# Reading a nanobody interface with a glyoxalase

The starting design is a nanobody that lays its CDR2 and CDR3 loops across the strands of a glyoxalase from Actinomycetes. All structures here are computed, and each effect on binding reflects a prediction model's assessment of the interface, not a measurement.

Target sequence: MFKTVLTVVEDLAAAKAAWSAILGDPSTDSPYYVGWTDGDHEVGLTPVQDPADKGSVAYWHTSDIDAAMSGVVDAGGSRVKEPQDVGGGRLVAVVADPEGNRIGLIQDPA

Starting nanobody: QVQLVESGGGLVQAGDSLRLSCAASGRTDSDYNLGWFRQALGKEREFVAVINLLFELTYYTDSVKGRFTISRDNAKNTVYLQMNSLKPEDTAVYYCARSTGRDLEGIPDPEAYNYWGQGTQVTVSS

In silico complex, binder last:
């Protein structure tokens, strides 16, 4: 299930204006993060720190992060970030499809 | 239930480097921010750097960009602040903090942080 789209941008003010035209006023508006929430889902903007992070990543819940990552690799994709426990037993990883588009994965503890 | 313990402070000369560590213990929730704040004598506590655990994204106050690097070691539940090219104005007690919220909203606001270490003194002589 979809959780969040995070978009890392060079010009936060310009991105905020563009997204506000669609989503209205942000629910969070700070120098480091501009966000819109709808229930448990979120769209977020954040300024780039590392150019390699620029762009959008959609984060999806999975019940088996290792199986999901292996399936993407079997389909010709790659592992970008290995699973890491980000606290409370939640695992987060990033894969890429064969064209390099990033996909975020989240596994909550059972 | 969360305890934060800073280490690595000290007295150095301008231009030197120091690495601060913040070890966390106790049960933690996911998606939180871990950061560093500092307080110079007679001043308000100010934001220095933070790492968001969900996205592994880092943010810095302008005066330390390019000189300080925040990082973490997930296996040890430890956050580091590498401080290069130190200046006398970096002199302060440095505090490690963990946010109560799980998003990026509260990054610069000390009121968004509910777990704090005891602080470690960094003194930079000219």
């Amino acid at each position: 299930m979809f959780k969040t789209v995070l978009t890392v941008v060079e010009d936060l003010a310009a991105a905020k204006a563009a997204w506000s035209a669609i989503l209205g006023d942000p629910s969070t508006d700070s120098p480091y993060y501009v966000g819109w929430t709808d229930g448990d889902h979120e769209v977020g903007l954040t300024p780039v720190q590392d150019p390699a992070d620029k762009g959008s990543v959609a984060y999806w819940h999975t019940s088996d992060i290792d199986a999901a990552m292996s399936g993407v690799v079997d389909a010709g994709g790659s592992r970008v970030k290995e699973p890491q426990d980000v606290g409370g037993g939640r695992l987060v990883a990033v894969v890429a499809d064969p064209e390099g588009n990033r996909i975020g994965l989240i596994q909550d503890p059972a | 239930q969360v305890q934060l313990v800073e280490s690595g402070g000290g007295l150095v000369q301008a231009g030197d480097s120091l690495r601060l560590s913040c070890a966390a213990s106790g049960r933690t929730d996911s998606d939180y921010n871990l950061g560093w704040f500092r307080q110079a004598l007679g001043k308000e506590r100010e934001f220095v750097a933070v790492i968001n655990l969900l996205f592994e994204l880092t943010y810095y106050t302008d005066s330390v960009k390019g000189r300080f690097t925040i990082s973490r070691d997930n296996a040890k539940n430890t956050v580091y602040l590498q401080m290069n090219s130190l200046k006398p104005e970096d002199t302060a007690v440095y505090y490690c903090a963990r946010s109560t919220g799980r998003d990026l909203e509260g990054i610069p606001d000390p009121e968004a942080y509910n777990y704090w270490g005891q602080g470690t003194q960094v003194t930079v002589s000219s």

Numbering runs sequentially along each chain, without an antibody scheme, and residues belong to the binder unless marked as the target's. In CDR2, L54 touches target I106, F55 lies against target L6 and Y59, and E56 forms a salt bridge with target K81. Binder Y59 hydrogen-bonds to target T46 and joins F47, I107 and P108 around target Y32. Each round makes replacements in the running best and is compared with it.

## CDR2 and its neighbours

Is L54F a neutral change as far as predicted binding goes? No, it's beneficial, and it becomes the running best. Where the CDR2 leucine reaches only target I106, phenylalanine also meets target Y59 and V92. The larger ring probably fills this hydrophobic patch better, although E105 loses a hydrogen bond to target T28.

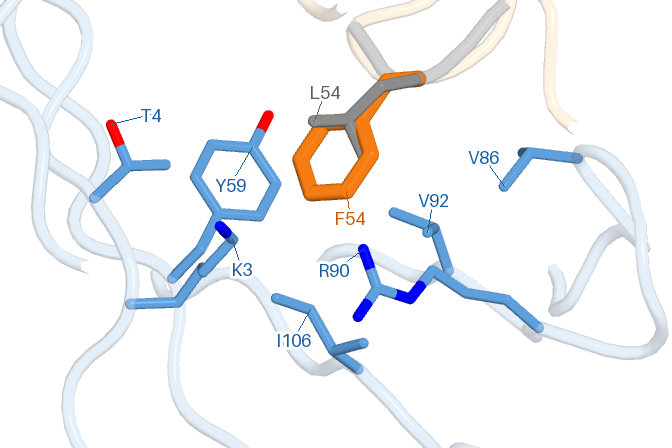
L54F near target Y59, V92 and I106, with the old side chain gray, the new one orange and target residues blue. The close-ups each come from a single predicted structure, whose polar contacts are dashed; the description keeps to bonds found in a majority of the models.

Which direction does predicted binding move with Y32F, F55N, E56F and Y59Q? Steeply downward, and the set is dropped. Beforehand, Y32 in CDR1 hydrogen-bonds to target R90, E56 to target Q84 and Y59 to target T46, while F55 covers target T4, L6 and Y59. The variant cannot be placed reliably, so no single replacement can be blamed.

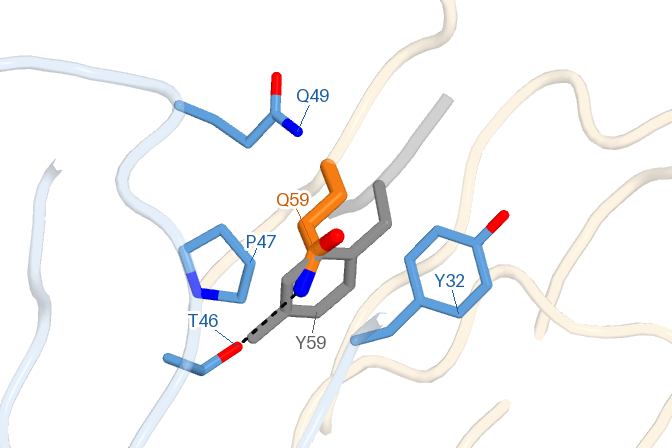
Y59Q shown with target Y32, T46, P47 and Q49.

Would Y32D with F54W be expected to mature affinity? No, the pair is predicted to erode it and is discarded. Tryptophan keeps the phenylalanine's partners and adds target K3 and R90, but F55 loses target T4. Aspartate only grazes target V86 and lacks the tyrosine's bond to target R90. Either replacement could be responsible.

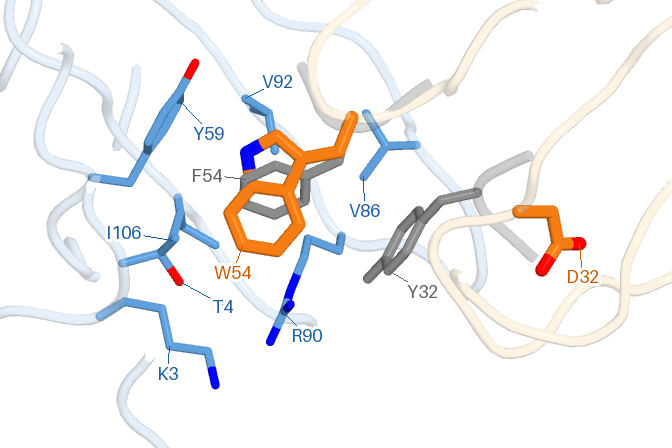
F54W and Y32D among target Y59, V86, R90, V92 and I106.

Would the variant with E105K and I107M, both in CDR3, be a stronger or a weaker candidate for binding? Neither; it is predicted to be about equivalent and is not kept. Lysine rests against target T28 as glutamate does, and methionine takes over isoleucine's contact with target Y32. Tolerating a charge reversal suggests that the negative charge at 105 matters little.

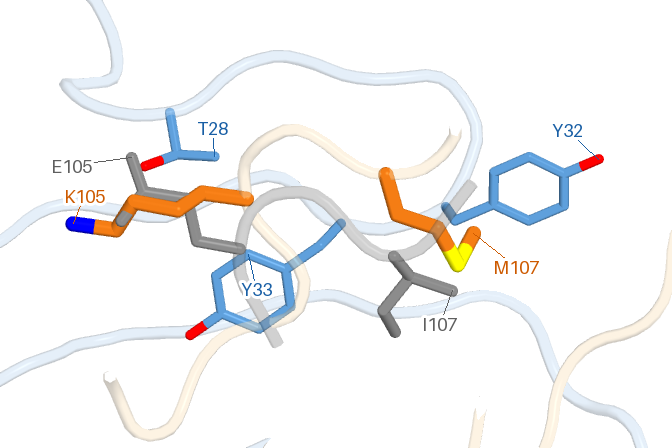
E105K and I107M beside target T28, Y32 and Y33.

Is F55L neutral for modelled binding? No, it's detrimental, so phenylalanine stays. Leucine keeps target L6 and finds target Y33, but gives up target T4 and Y59 and a backbone hydrogen bond to target K81. Binder Y32 also loses its bond to target R90. A flat ring seems to span these strands better than a shorter, branched side chain.

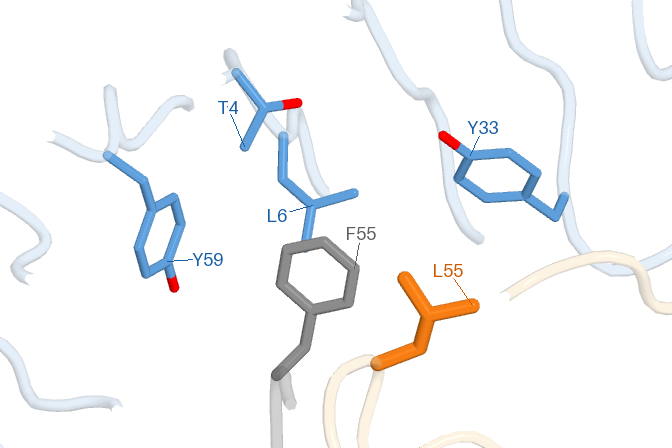
F55L with target T4, L6, Y33 and Y59.

Which way does predicted binding go with F55Y? Upward, giving a new running best. Tyrosine preserves the contacts with target L6 and Y59 and the backbone bond to target K81, though not the contact with target T4. Elsewhere, E105 gains hydrogen bonds to target T28 and S30 and touches target Y33. The hydroxyl has no evident partner here, so the local contacts do not explain the gain.

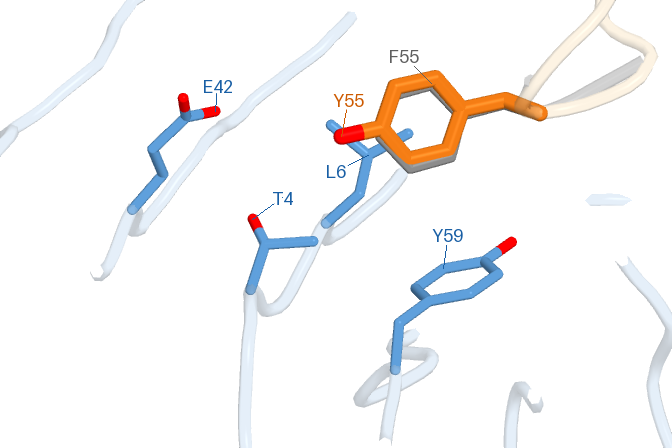
F55Y near target T4, L6, E42 and Y59.

## CDR3 and CDR2 together

Would E56Q with E105G count as affinity-maturing? Yes, the prediction improves, and both are carried forward. Glutamine lies against target K81, as the glutamate does by this stage. Glycine gives up side-chain contacts with target T28 and Y33 but keeps the backbone bond to target S30. Shedding acidic groups may suit this rather acidic target, though neither replacement is tested alone.

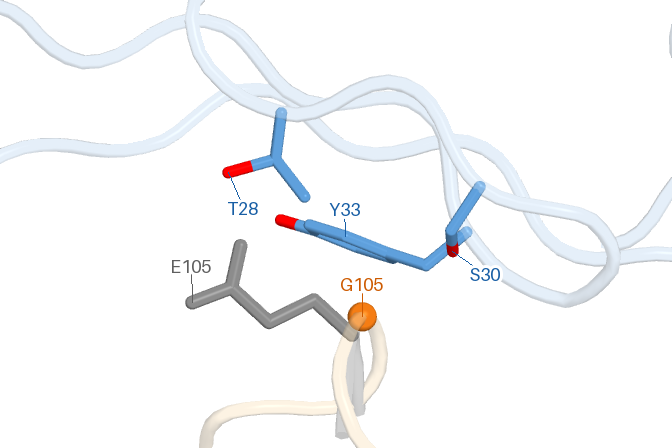
E105G beside target T28, S30 and Y33.

Would Y55F with L104P make a stronger or a weaker candidate? Neither, it seems: computed binding is about level, and the running best stands. Both rings at 55 meet target T4, L6 and Y59, while proline keeps target Y33 but loses target L6. Q56 gains a bond to the backbone of target V92. The hydroxyl at 55 looks dispensable here, unless the two replacements offset each other.

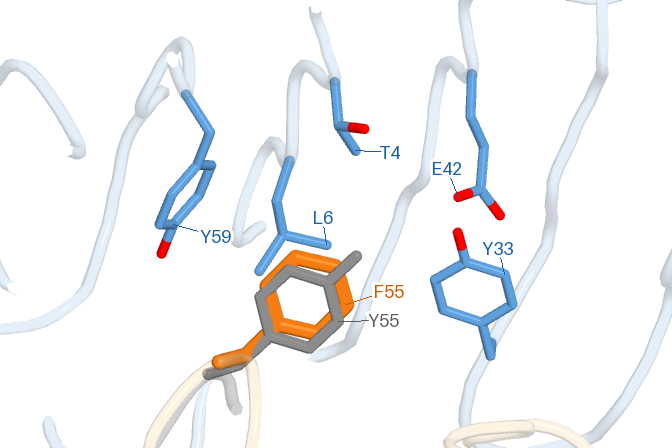
Y55F with target T4, L6, Y33 and Y59.

## CDR1 and the surroundings of target Y32

Is Y32F with I107Q neutral in the prediction? No, it's detrimental and is set aside. Phenylalanine fails to hold the tyrosine's contact with target V86, and position 107 goes from brushing target Y32 to brushing target T28 and S30. D31 gains a salt bridge with target R90, but R102 loses one with target E42, and L57 leaves target D53. The cost may be spread across the interface.

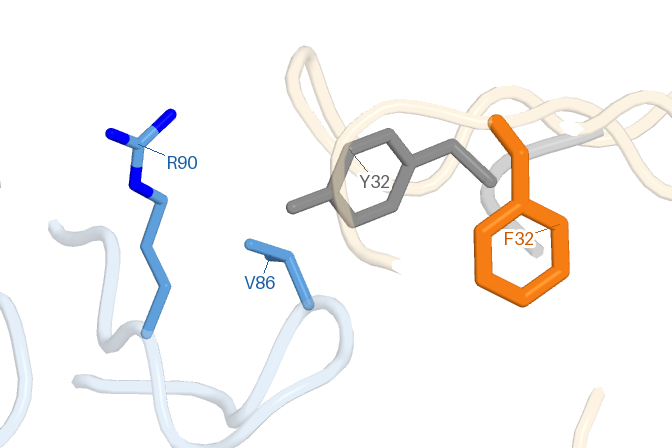
Binder Y32F near target V86 and R90.

Where does predicted binding move with Y32R, Y55H, Y59F and L104V? Downward, so none is retained. Arginine trades contact with target V86 for a place near target R90, where like charges probably repel. Phenylalanine still touches target Y32 but cannot hydrogen-bond to target T46. Histidine loses target T4, and valine loses target L6. Any of these could contribute.

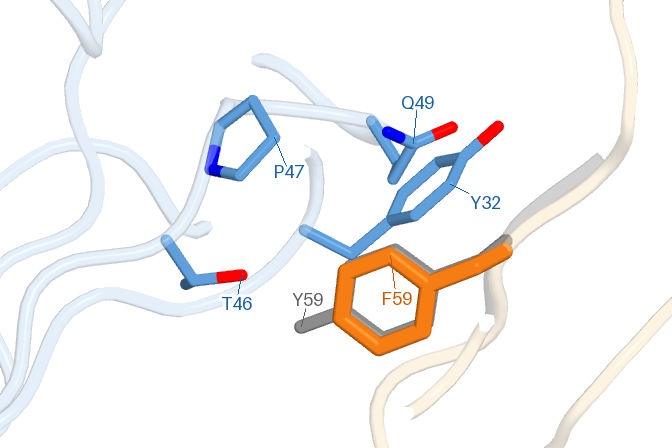
Binder Y59F among target Y32, T46, P47 and Q49.

Would Y32W with Y59E be expected to mature affinity? No, predicted affinity erodes sharply, and the pair is dropped. Tryptophan keeps target V86 and adds target R90, while glutamate hydrogen-bonds to target Q49 instead of T46. The binder shifts, losing L57's contact with target D53 and R102's salt bridge with target E42. Tyrosine at 59 may help fix the pose, although position 32 changes too.

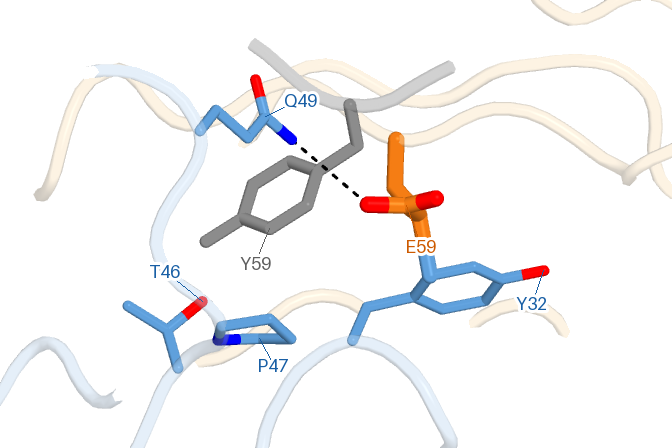
Binder Y59E with target Y32, T46, P47 and Q49.

Would D29Y, Y32I, F54G and Y59N give a stronger or a weaker candidate? Far weaker, by prediction, and all are discarded. They replace the side chains touching target G88, V86, the V92 and I106 patch, and T46, respectively. No dependable pose emerges, so new contacts cannot be read. Stripping the rings from both 54 and 59 is a plausible cause.

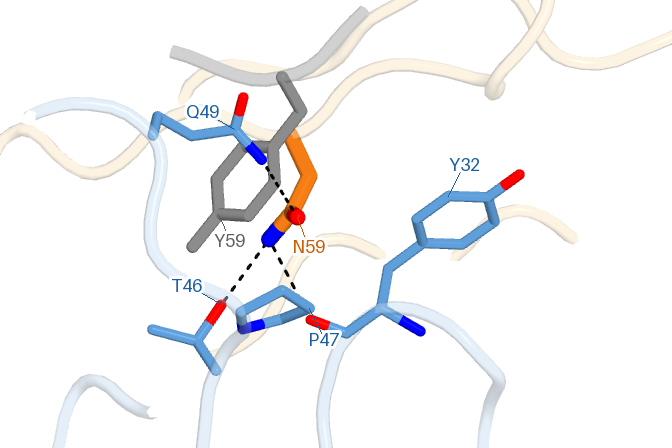
Binder Y59N shown with target Y32, T46, P47 and Q49.

## Side chains over the target's strands

Is F54Y with G105W neutral for computed binding? No, it's detrimental and is not adopted. Tyrosine keeps target R90 and I106 but loses target Y59 and V92, perhaps because its hydroxyl fits the hydrophobic patch poorly. Tryptophan adds target T28 and Y33 while keeping the backbone bond to target S30. Its bulk could also carry a cost.

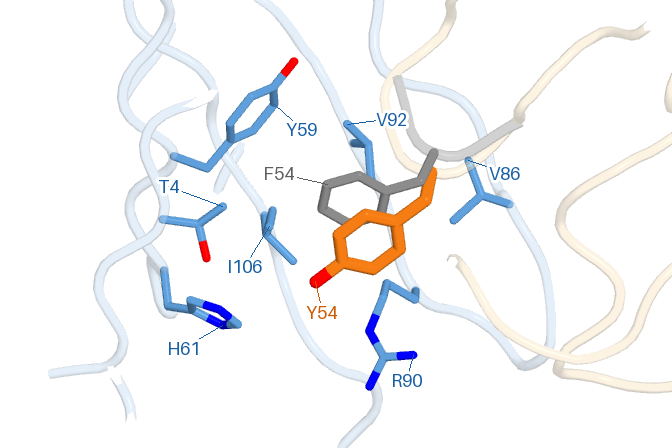
F54Y among target Y59, R90, V92 and I106.

Which direction does predicted binding take with L104M? Nowhere; it stays about flat, and leucine remains. Methionine keeps target Y33 and loses target L6, while Y55 regains its backbone bond to target K81. Contact between this CDR3 position and target L6 appears optional.

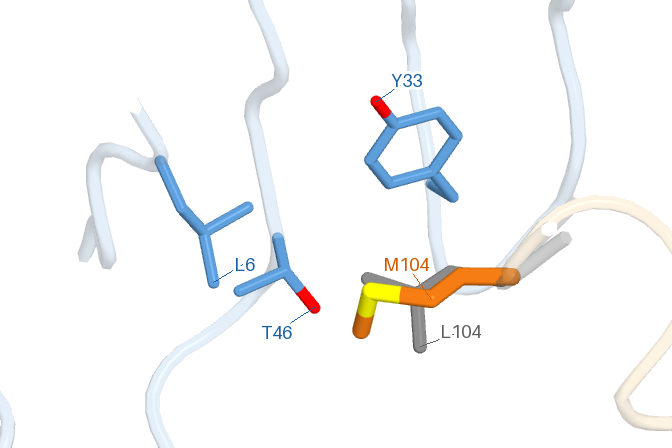
L104M beside target L6, Y33 and T46.

Would P108A be considered affinity-maturing? No, modelled affinity is essentially unchanged, so the running best holds. Alanine touches target Y32 just as proline does, and I107 settles against the same ring. A small nonpolar side chain seems sufficient at this CDR3 position.

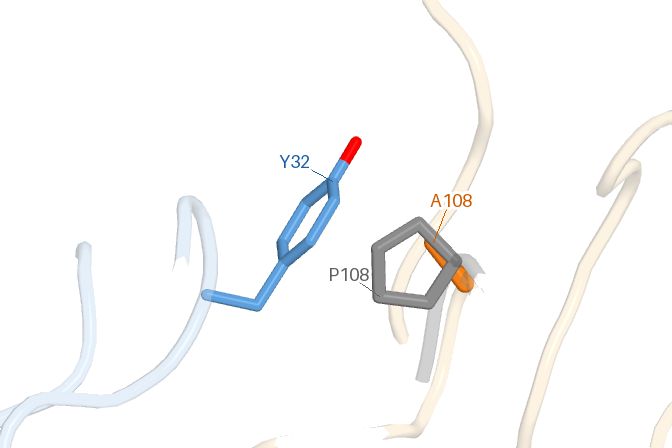
P108A against target Y32.

Would T28I, L53V, L104M and P108A make a stronger or a weaker candidate? Stronger, the prediction says, and all are kept. In CDR1, isoleucine skims target G87 and G88, where threonine makes no consistent contact. In CDR2, valine sits against target V86, which leucine only grazes. M104 keeps target Y33 but not L6, and A108 keeps target Y32. D31 gains a salt bridge with target R90 and Y55 a hydrogen bond to target T4, while Y32 leaves target V86. Since L104M and P108A are each neutral alone, the gain probably involves T28I, L53V or the combination.

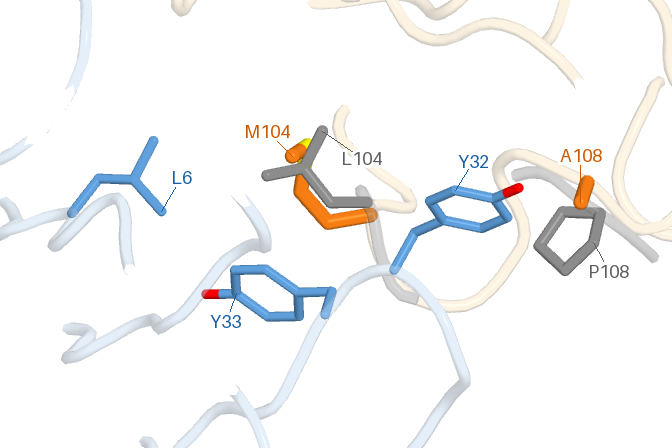
L104M and P108A with target L6, Y32 and Y33.

## The assembled interface

The best design overall carries T28I, L53V, L54F, F55Y, E56Q, L104M, E105G and P108A. It is predicted to bind far better than the start, with a confidently modelled interface.

Final nanobody: QVQLVESGGGLVQAGDSLRLSCAASGRIDSDYNLGWFRQALGKEREFVAVINVFYQLTYYTDSVKGRFTISRDNAKNTVYLQMNSLKPEDTAVYYCARSTGRDMGGIADPEAYNYWGQGTQVTVSS

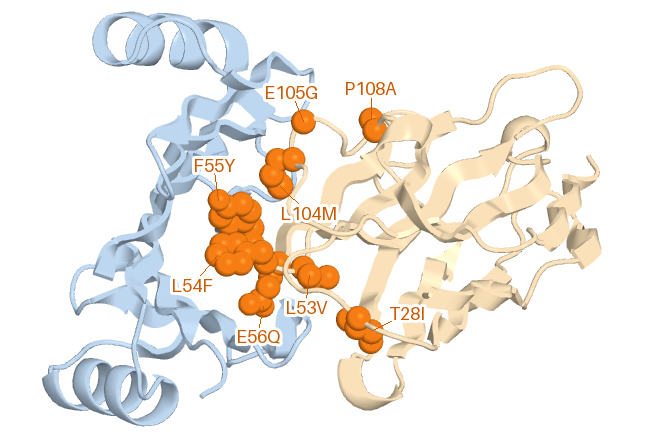
The whole final complex, with the target pale blue, the binder pale orange and side chains that differ from the start as orange spheres.

The predictions favor an aromatic pair in CDR2: phenylalanine at 54 against target Y59, V92 and I106, and tyrosine at 55, or possibly phenylalanine, across target T4, L6 and Y59. These are the preferences supported by single replacements. Evidence from combinations favors valine at 53 against target V86, glutamine at 56 beside target K81, and glycine at 105, whose backbone bonds to target S30. Positions 104 and 108 accept more than one nonpolar side chain against target Y33 and Y32, respectively.

The predictions also favor leaving the binder's Y32 and Y59 in place, the latter bonded to target T46. Every round replacing either fares worse, though neither is tested alone. They weigh against leucine at 54 or 55 and, less certainly, against a larger or more polar ring at 54 or a positive charge at 32 facing target R90.